# Minibinder mutations against a NadR/Ttd14 AAA domain

The target was a NadR/Ttd14 AAA domain-containing protein from Alphaproteobacteria.

Target sequence: MRIAVTGTHGVGKTTLVEDIADAANQFDAIPEPFVVFQSDAAFVNGPNTDDFEEQLDQSCDLILGSTDESDLVFDRCPIDFLAYLDVVSGAEGSEWTPSPKQLARIERTLEALDLIVFVPLLDDDEIADSIEYPELRQQVDERLKAILREDELGLVESDCSLLEVVGRRQERVATVLSRLRTES

Starting binder: SREERIEFFRKMIQFLREARELIEQGDKEGFEELFKEFKDEVADDEDYYEYLEEFYEEVREEFDEFLEER

Predicted complex (target, then binder):
């Protein structure tokens, strides 16, 4: 079972990834690309297209480089970075578009996942005062909802490959564990 | 426009998934016919046509690699 946890920053994705790996001992947690590749230059000039494009490629590397392995939970997937790229490139006055090679690679990467777990930003229940880039956070969440809930880009197969989790920390992990028992 | 970009990418993803299914079946003629139909659908937009030609080359390489491993 190969799982990716997706969501905008500051929604508790990394905690959920760690909780899944702790509760389901057969699962290994794979940190997000920024952590795995130790990108010191990330966001030197703030969130930007070049850094997110690099992380998109790195996300594909991590997931495609482990296709022979099972029971992995990835912190983020290409969908996360597509959402960030759309928002950030628009804010820069441009429209980022994947090359044909990138698009084929993104689709192949997502096909190598069994389950995408989405952690949405809740409306007015969260306090975002300490969160960096709160407007970006909101806009990315909106893009993720369009890509995942509406399947806007056609990247997510209906029903059997997407699980949206809500609630508190333990409710989120319990929802994922319940889905894993049903799928096995 | 944004809507046109979104629809184009949806069509490209659908093409990828159908093409890979044909590759798995070893149906090279079906793949070439699928690509021809898809190319005809977008023929009026030069930017999308050029993008589609590059996309075809990526998928055809995948097809050739699959056949070599079989």
């Amino acid at each position: 079972m190969r799982i990716a946890v997706t969501g905008t920053h500051g929604v508790g994705k990394t905690t959920l990834v760690e909780d899944i790996a702790d509760a389901a001992n057969q699962f290994d947690a794979i940190p997000e690309p920024f952590v795995v590749f130790q990108s010191d230059a990330a966001f030197v000039n703030g969130p930007n297209t070049d850094d997110f494009e690099e992380q998109l490629d790195q996300s594909c590397d991590l997931i495609l480089g482990s296709t022979d392995e099972s029971d992995l939970v990835f912190d983020r997937c290409p969908i996360d970075f597509l959402a960030y790229l759309d928002v950030v490139s628009g804010a820069e006055g441009s429209e980022w578009t994947p090359s044909p090679k990138q698009l084929a690679r993104i689709e192949r990467t997502l096909e190598a996942l069994d389950l995408i777990v989405f952690v949405p930003l809740l409306d007015d229940d969260e306090i975002a005062d300490s969160i960096e880039y709160p407007e970006l956070r909101q806009q990315v969440d909106e893009r993720l909802k369009a890509i995942l809930r509406e399947d806007e880009l056609g990247l997510v197969e209906s029903d059997c490959s997407l699980l949206e989790v809500v609630g508190r920390r333990q409710e989120r992990v319990a929802t994922v564990l319940s889905r894993l028992r049903t799928e096995s | 426009s944004r809507e046109e970009r979104i629809e184009f990418f949806r069509k490209m993803i659908q093409f990828l998934r159908e093409a890979r299914e044909l590759i798995e079946q070893g149906d090279k003629e079906g793949f070439e016919e699928l690509f021809k139909e898809f190319k005809d659908e977008v023929a009026d937009d030069e930017d999308y046509y050029e993008y589609l030609e590059e996309f075809y080359e990526e998928v055809r390489e995948e097809f050739d690699e699959f056949l070599e491993e079989r």

All structures and outcomes here were predicted rather than measured, and real binding may differ.

## Arg2→Tyr

Binder Arg2, in the N-terminal loop, formed a salt bridge with target Asp86 but lay near the target's like-charged Arg143. With Arg2→Tyr introduced, predicted affinity held about steady, and the starting design remained the baseline. Tyrosine hydrogen-bonded to target Arg143 and Glu152, which, along with the relief of repulsion, may have offset the lost bridge.

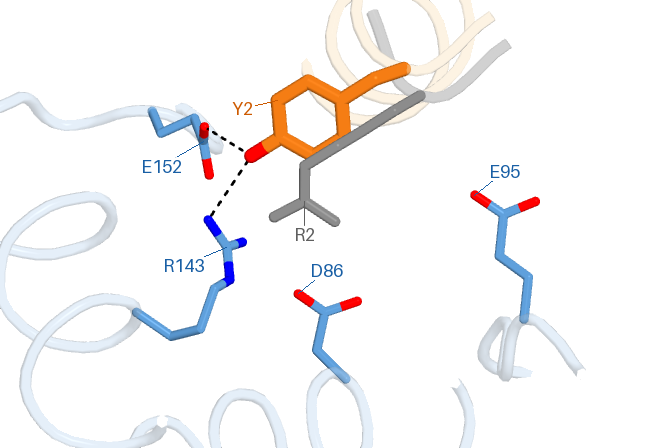
Arg2→Tyr near target Asp86, Glu95, Arg143 and Glu152, with the old side chain gray, the new one orange and target residues blue. Throughout, dashed lines are the polar contacts of just the one model drawn; the discussion ignores those that don't recur across predictions.

## Arg10→Ser and Glu54→Lys

Binder Arg10, in helix 1, lay along the target's Asp151–Gly154 loop and hydrogen-bonded to its backbone, while Glu54, in helix 3, touched target Pro100. With these mutations included, the binder was predicted to fall far short of the baseline. No reliable pose emerged. Serine was probably too short to reach the loop, though the charge reversal could also have mattered.

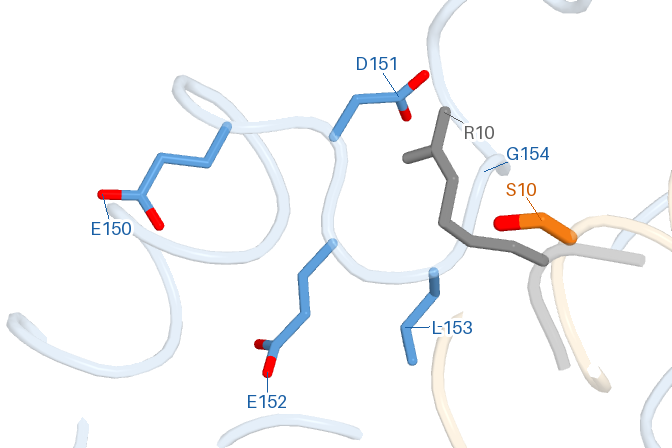
Arg10→Ser beside target Asp151, Glu152, Leu153 and Gly154.

## Phe9→Met

Binder Phe9, in helix 1, rested against target Thr97, Pro98 and Leu103. In the Phe9→Met mutant, the modelled hold on the target was far stronger, making it the new baseline. Methionine kept the Pro98 and Leu103 contacts, while binder Arg5 reached target Thr97 and binder Met12 reached target Pro100. A flexible nonpolar chain may have fitted this patch better than a rigid ring.

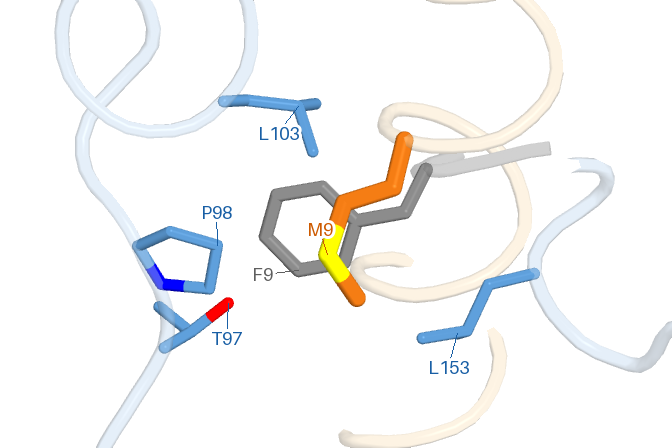
Phe9→Met among target Thr97, Pro98, Leu103 and Leu153.

## Ile6→Leu and Tyr51→Arg

Binder Ile6, in helix 1, touched target Glu152 and Leu153; Tyr51, in helix 3, covered target Pro100, Lys101 and Ala104. With both mutations in place, predicted binding fell sharply. Leucine retained only Glu152 and arginine only Pro100, and binder Met9 lost target Leu103. Reduced nonpolar packing was a plausible cause, but neither mutation was tested alone.

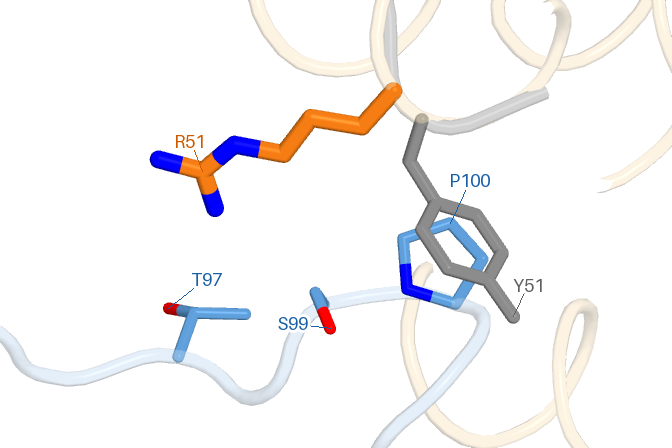
Tyr51→Arg near target Thr97, Ser99 and Pro100, with the old binder laid onto the new pose.

## Arg5→Tyr

Binder Arg5, in helix 1, leaned on target Thr97 and formed a salt bridge with target Glu95. Swapped into the baseline, Arg5→Tyr impaired predicted binding. The ring packed against target Thr97 and Leu153, but the bridge disappeared, as did one between binder Arg17 and target Glu107. In this background, the new packing apparently did not repay those losses.

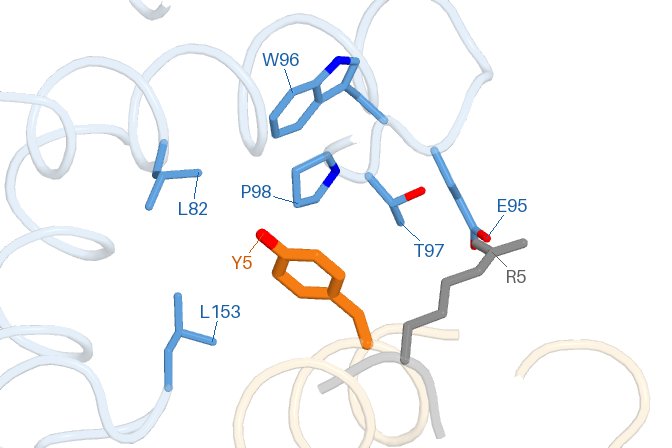
Arg5→Tyr near target Glu95, Trp96, Thr97 and Leu153.

## Met12→Asn and Arg20→His

In binder helix 1, Met12 touched target Pro100 and Leu103, and Arg20 paired with target Glu107 and Glu111. With these mutations introduced, computed affinity dropped steeply. Asparagine kept only Leu103, and histidine offered a hydrogen bond to Glu107 in place of the salt bridges. Either a polar group on a nonpolar patch or the lost positive charge could have been costly.

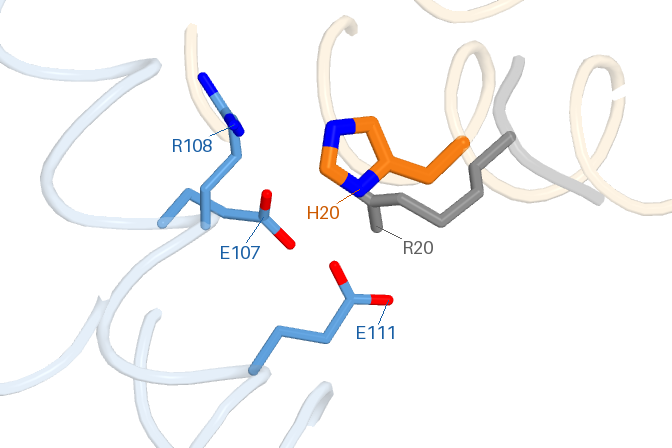
Arg20→His facing target Glu107, Arg108 and Glu111.

## Leu16→Glu and Arg20→Lys

Binder Leu16, in helix 1, sat against target Ala104, a turn away from binder Arg20 and its salt bridges. Carrying both mutations, the binder was expected to do far worse than the baseline. The model could not place it confidently. Glutamate may have been repelled by target Glu107, and lysine, though still positive, lacked arginine's broad hydrogen-bonding head.

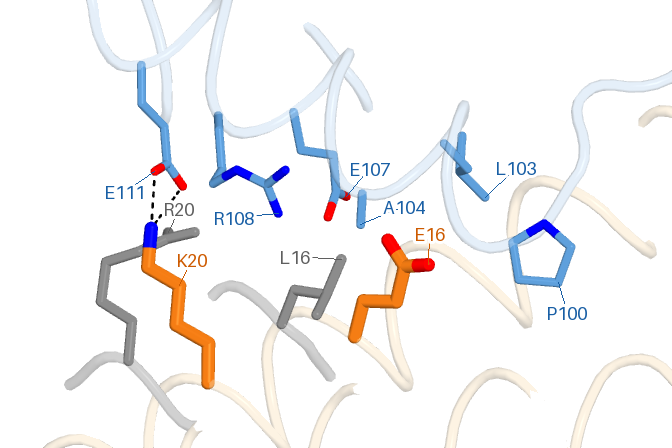
Leu16→Glu and Arg20→Lys near target Leu103, Ala104, Glu107 and Glu111.

## Leu16→His and Tyr51→His

Binder Leu16 and Tyr51 both touched target Ala104, with Tyr51 also covering target Pro100 and Lys101. In this mutant, the predicted hold was much weaker. His16 touched target Pro100, Leu103 and Ala104 and hydrogen-bonded to Glu107, while His51 met target Ser99 and Pro100. However, binder Met9 lost target Leu103, and binder Arg20 lost its Glu107 bridge. Polar rings may have suited this largely nonpolar surface poorly, despite their new contacts.

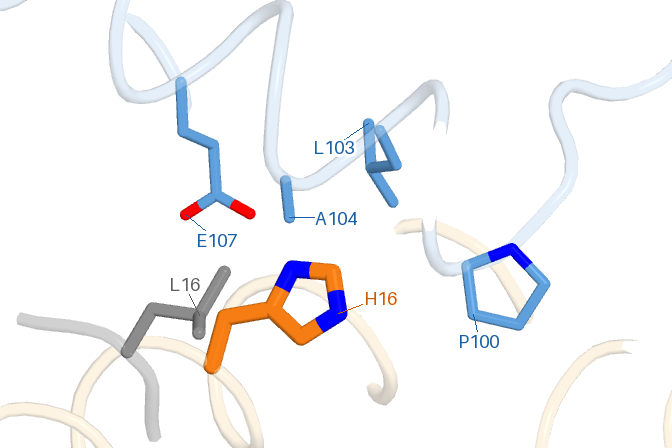
Leu16→His against target Pro100, Leu103, Ala104 and Glu107.

## Met9→Tyr and Arg17→Asn

Binder Met9 packed against target Pro98 and Leu103. Binder Arg17, also in helix 1, paired with target Glu107, Glu157 and Asp159 and hydrogen-bonded to the backbone of Gly154 and Leu155. With these mutations in place, modelled binding fell heavily. No dependable pose was found. Short, neutral asparagine probably could not replace arginine's network, and restoring a ring at position 9 may have added to the cost.

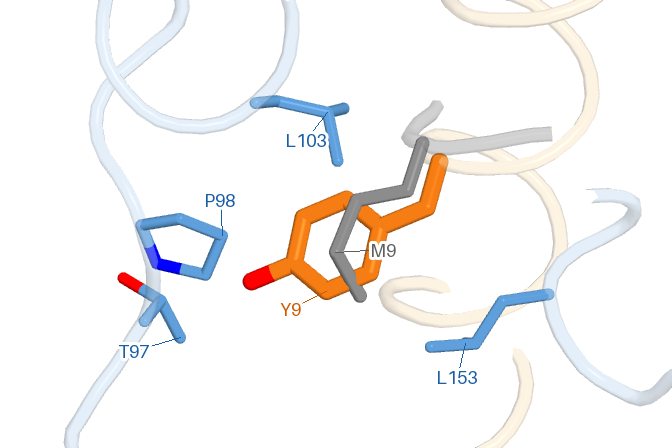
Met9→Tyr among target Thr97, Pro98, Leu103 and Leu153.

## Arg2→Ser

Binder Arg2 still paired with target Asp86, close to target Arg143. Placed in the baseline, Arg2→Ser reduced predicted binding. Serine only grazed target Glu95; binder Arg5 switched from Glu95 to Asp86, and binder Met9 lost target Leu103. Unlike tyrosine earlier, serine seemed to offer little in exchange for the salt bridge.

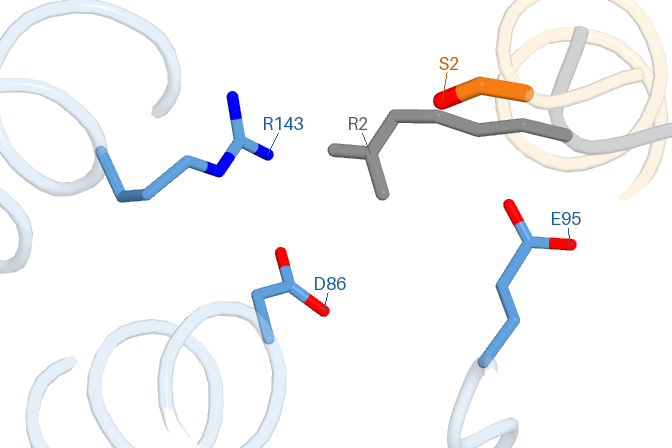
Arg2→Ser near target Asp86, Glu95 and Arg143.

## Met9→Tyr and Arg17→Tyr

Binder Met9 lay on target Pro98 and Leu103, while binder Arg17 engaged the target's acidic cluster and loop backbone. With both tyrosines introduced, predicted affinity fell substantially. Tyr9 kept methionine's partners and added target Leu153, but Tyr17 touched only target Ser158. The lost arginine network was a likely cause, although both Arg17 mutants also carried Tyr9, so the effects could not be separated.

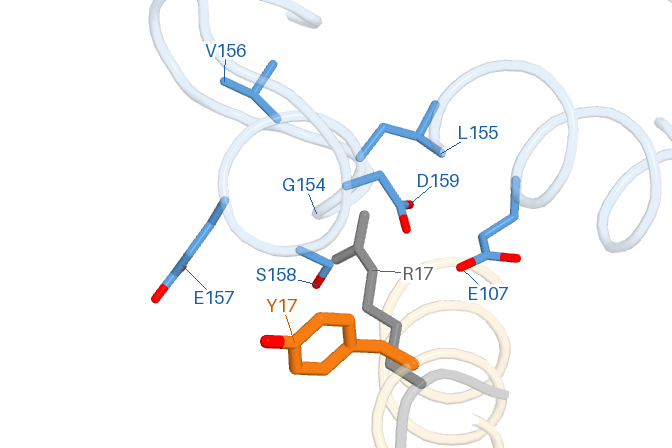
Arg17→Tyr beside target Glu107 and the Gly154–Asp159 loop.

## Arg2→Ser and Phe55→Leu

Binder Arg2 bridged to target Asp86, whereas Phe55, in helix 3, had no consistent target contact in the baseline. With this pair included, the binder was predicted to outbind the baseline, and replaced it. Serine again just brushed target Glu95, while leucine packed against target Pro100 and binder Leu16 gained target Leu103 and Glu107. Since Arg2→Ser alone had hurt in the same background, the gain pointed to Leu55, perhaps through a closer fit around Pro100.

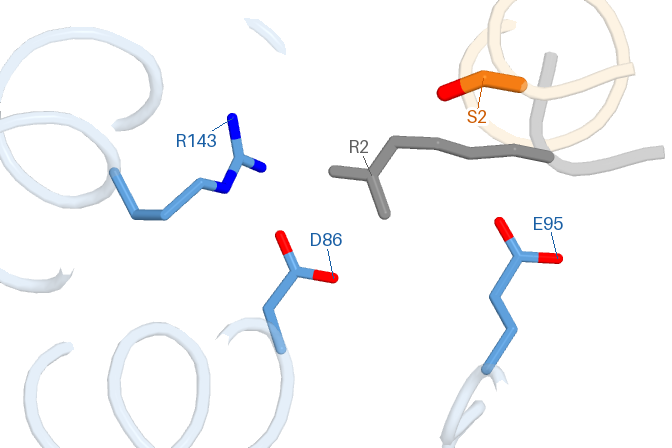
Arg2→Ser with target Asp86, Glu95 and Arg143.

## Ile13→Phe and Tyr51→Asp

Binder Ile13, in helix 1, nestled among target Leu103, Leu153 and Leu155. Binder Tyr51 now covered target Ser99, Pro100 and Leu103 and hydrogen-bonded to the backbone of Pro98 and Ser99. In this mutant, the computed hold was weaker. Phenylalanine added target Ile106 and Glu107, but aspartate kept only Pro100. Losing tyrosine's packing and hydrogen bonds may have outweighed any gain, or the larger residue 13 may itself have fitted poorly.

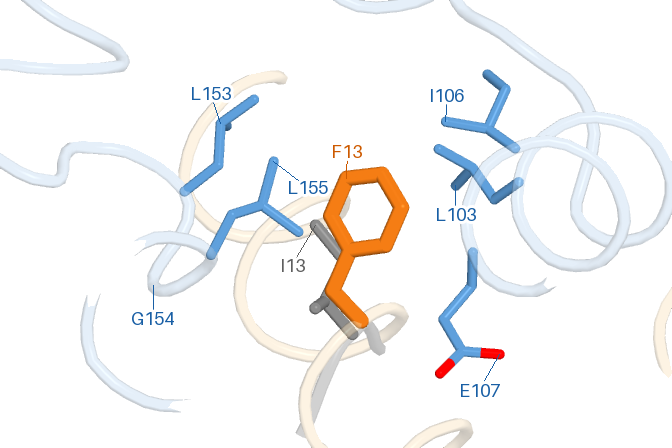
Ile13→Phe among target Leu103, Ile106, Glu107, Leu153 and Leu155.

## Arg5→Tyr and Leu16→Ile

Binder Arg5 paired with target Glu95 and hydrogen-bonded to Thr97 and the Trp96 backbone; binder Leu16 touched target Leu103, Ala104 and Glu107. With both mutations in place, predicted binding rose, and this mutant became the baseline. Tyrosine packed against Glu95 and Thr97, and isoleucine kept Leu103 and Glu107. Binder Ser1 gained hydrogen bonds to target Asp86 and Arg143, and binder Ser2 to target Glu95. Arg5→Tyr had hurt earlier, so Ile16 or the changed background may have made the difference, with Ser2 perhaps letting the N-terminus settle.

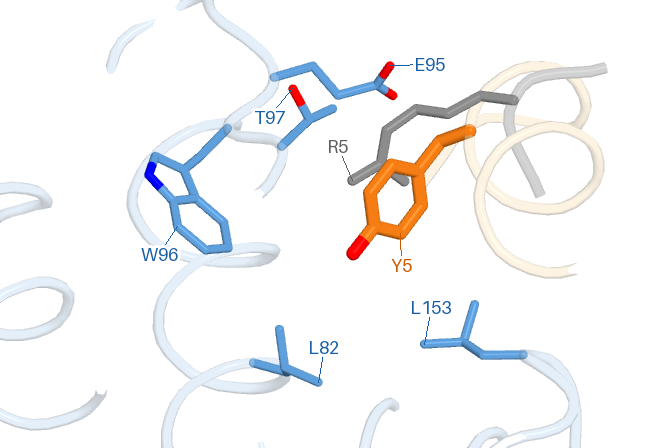
Arg5→Tyr near target Leu82, Glu95, Trp96 and Thr97.

## Ile13→Leu

Binder Ile13 still sat among target Leu103, Leu153 and Leu155. Swapped in, Ile13→Leu left predicted binding essentially unaltered, and the baseline kept isoleucine. Leucine traded Leu153 for target Glu107, while binder Arg17 and Arg20 gained salt bridges to target Glu157 and Glu107, respectively. The site appeared to accept either branched nonpolar shape.

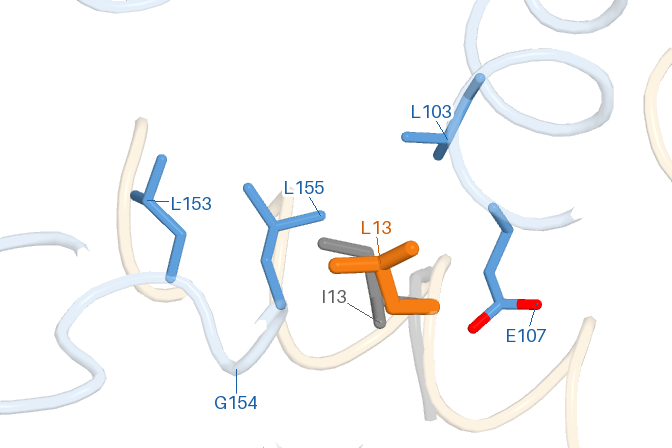
Ile13→Leu among target Leu103, Glu107, Leu153 and Leu155.

## Ile6→Lys

Binder Ile6 rested against target Glu152. With Ile6→Lys introduced, modelled affinity fell. Lysine kept that contact and added a salt bridge to Glu152, but binder Ser1 and Ser2 lost hydrogen bonds to target Asp86, Arg143 and Glu95. A probably exposed charge pair seemed a poor trade for the anchored N-terminus.

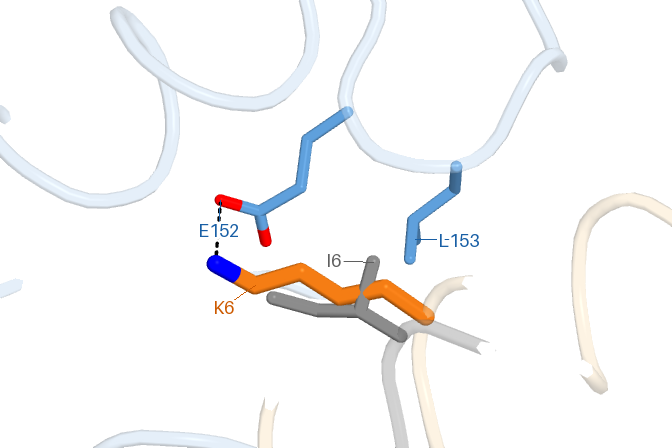
Ile6→Lys beside target Glu152 and Leu153.

## The resulting design

The best design carried Arg2→Ser, Arg5→Tyr, Phe9→Met, Leu16→Ile and Phe55→Leu. It had a confidently modelled interface and was predicted to bind far better than the starting binder.

Final binder: SSEEYIEFMRKMIQFIREARELIEQGDKEGFEELFKEFKDEVADDEDYYEYLEELYEEVREEFDEFLEER

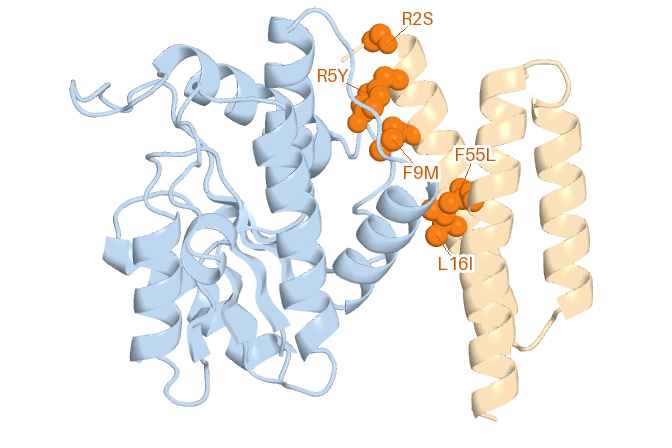
The final complex, with the target pale blue, the binder pale orange and side chains differing from the start as orange spheres.

## What this target wants

The predictions favored aliphatic side chains over the target's Pro98, Pro100, Leu103, Leu153 and Leu155. On the binder, that meant methionine at 9, isoleucine or leucine at 13, isoleucine or leucine at 16, and leucine at 55. Binder Tyr51 supplied both packing and hydrogen bonds to the target backbone.

Around this core, they favored keeping binder Arg10 against the target's Asp151–Leu153 backbone, Arg17 by target Glu107 and Asp159, and Arg20 along the target helix at Ala104 and Arg108. Every mutant replacing these arginines or Tyr51 was predicted to bind worse, though each also carried another mutation. Near the N-terminus, binder Ile6 was preferred to lysine, and Ser2 and Tyr5 appeared in improved designs only alongside other mutations.

The predictions argued against rings at binder position 9 and, less directly, against polar or charged residues at 12 and 16. They also cautioned against adding a salt bridge at the expense of existing hydrogen bonds.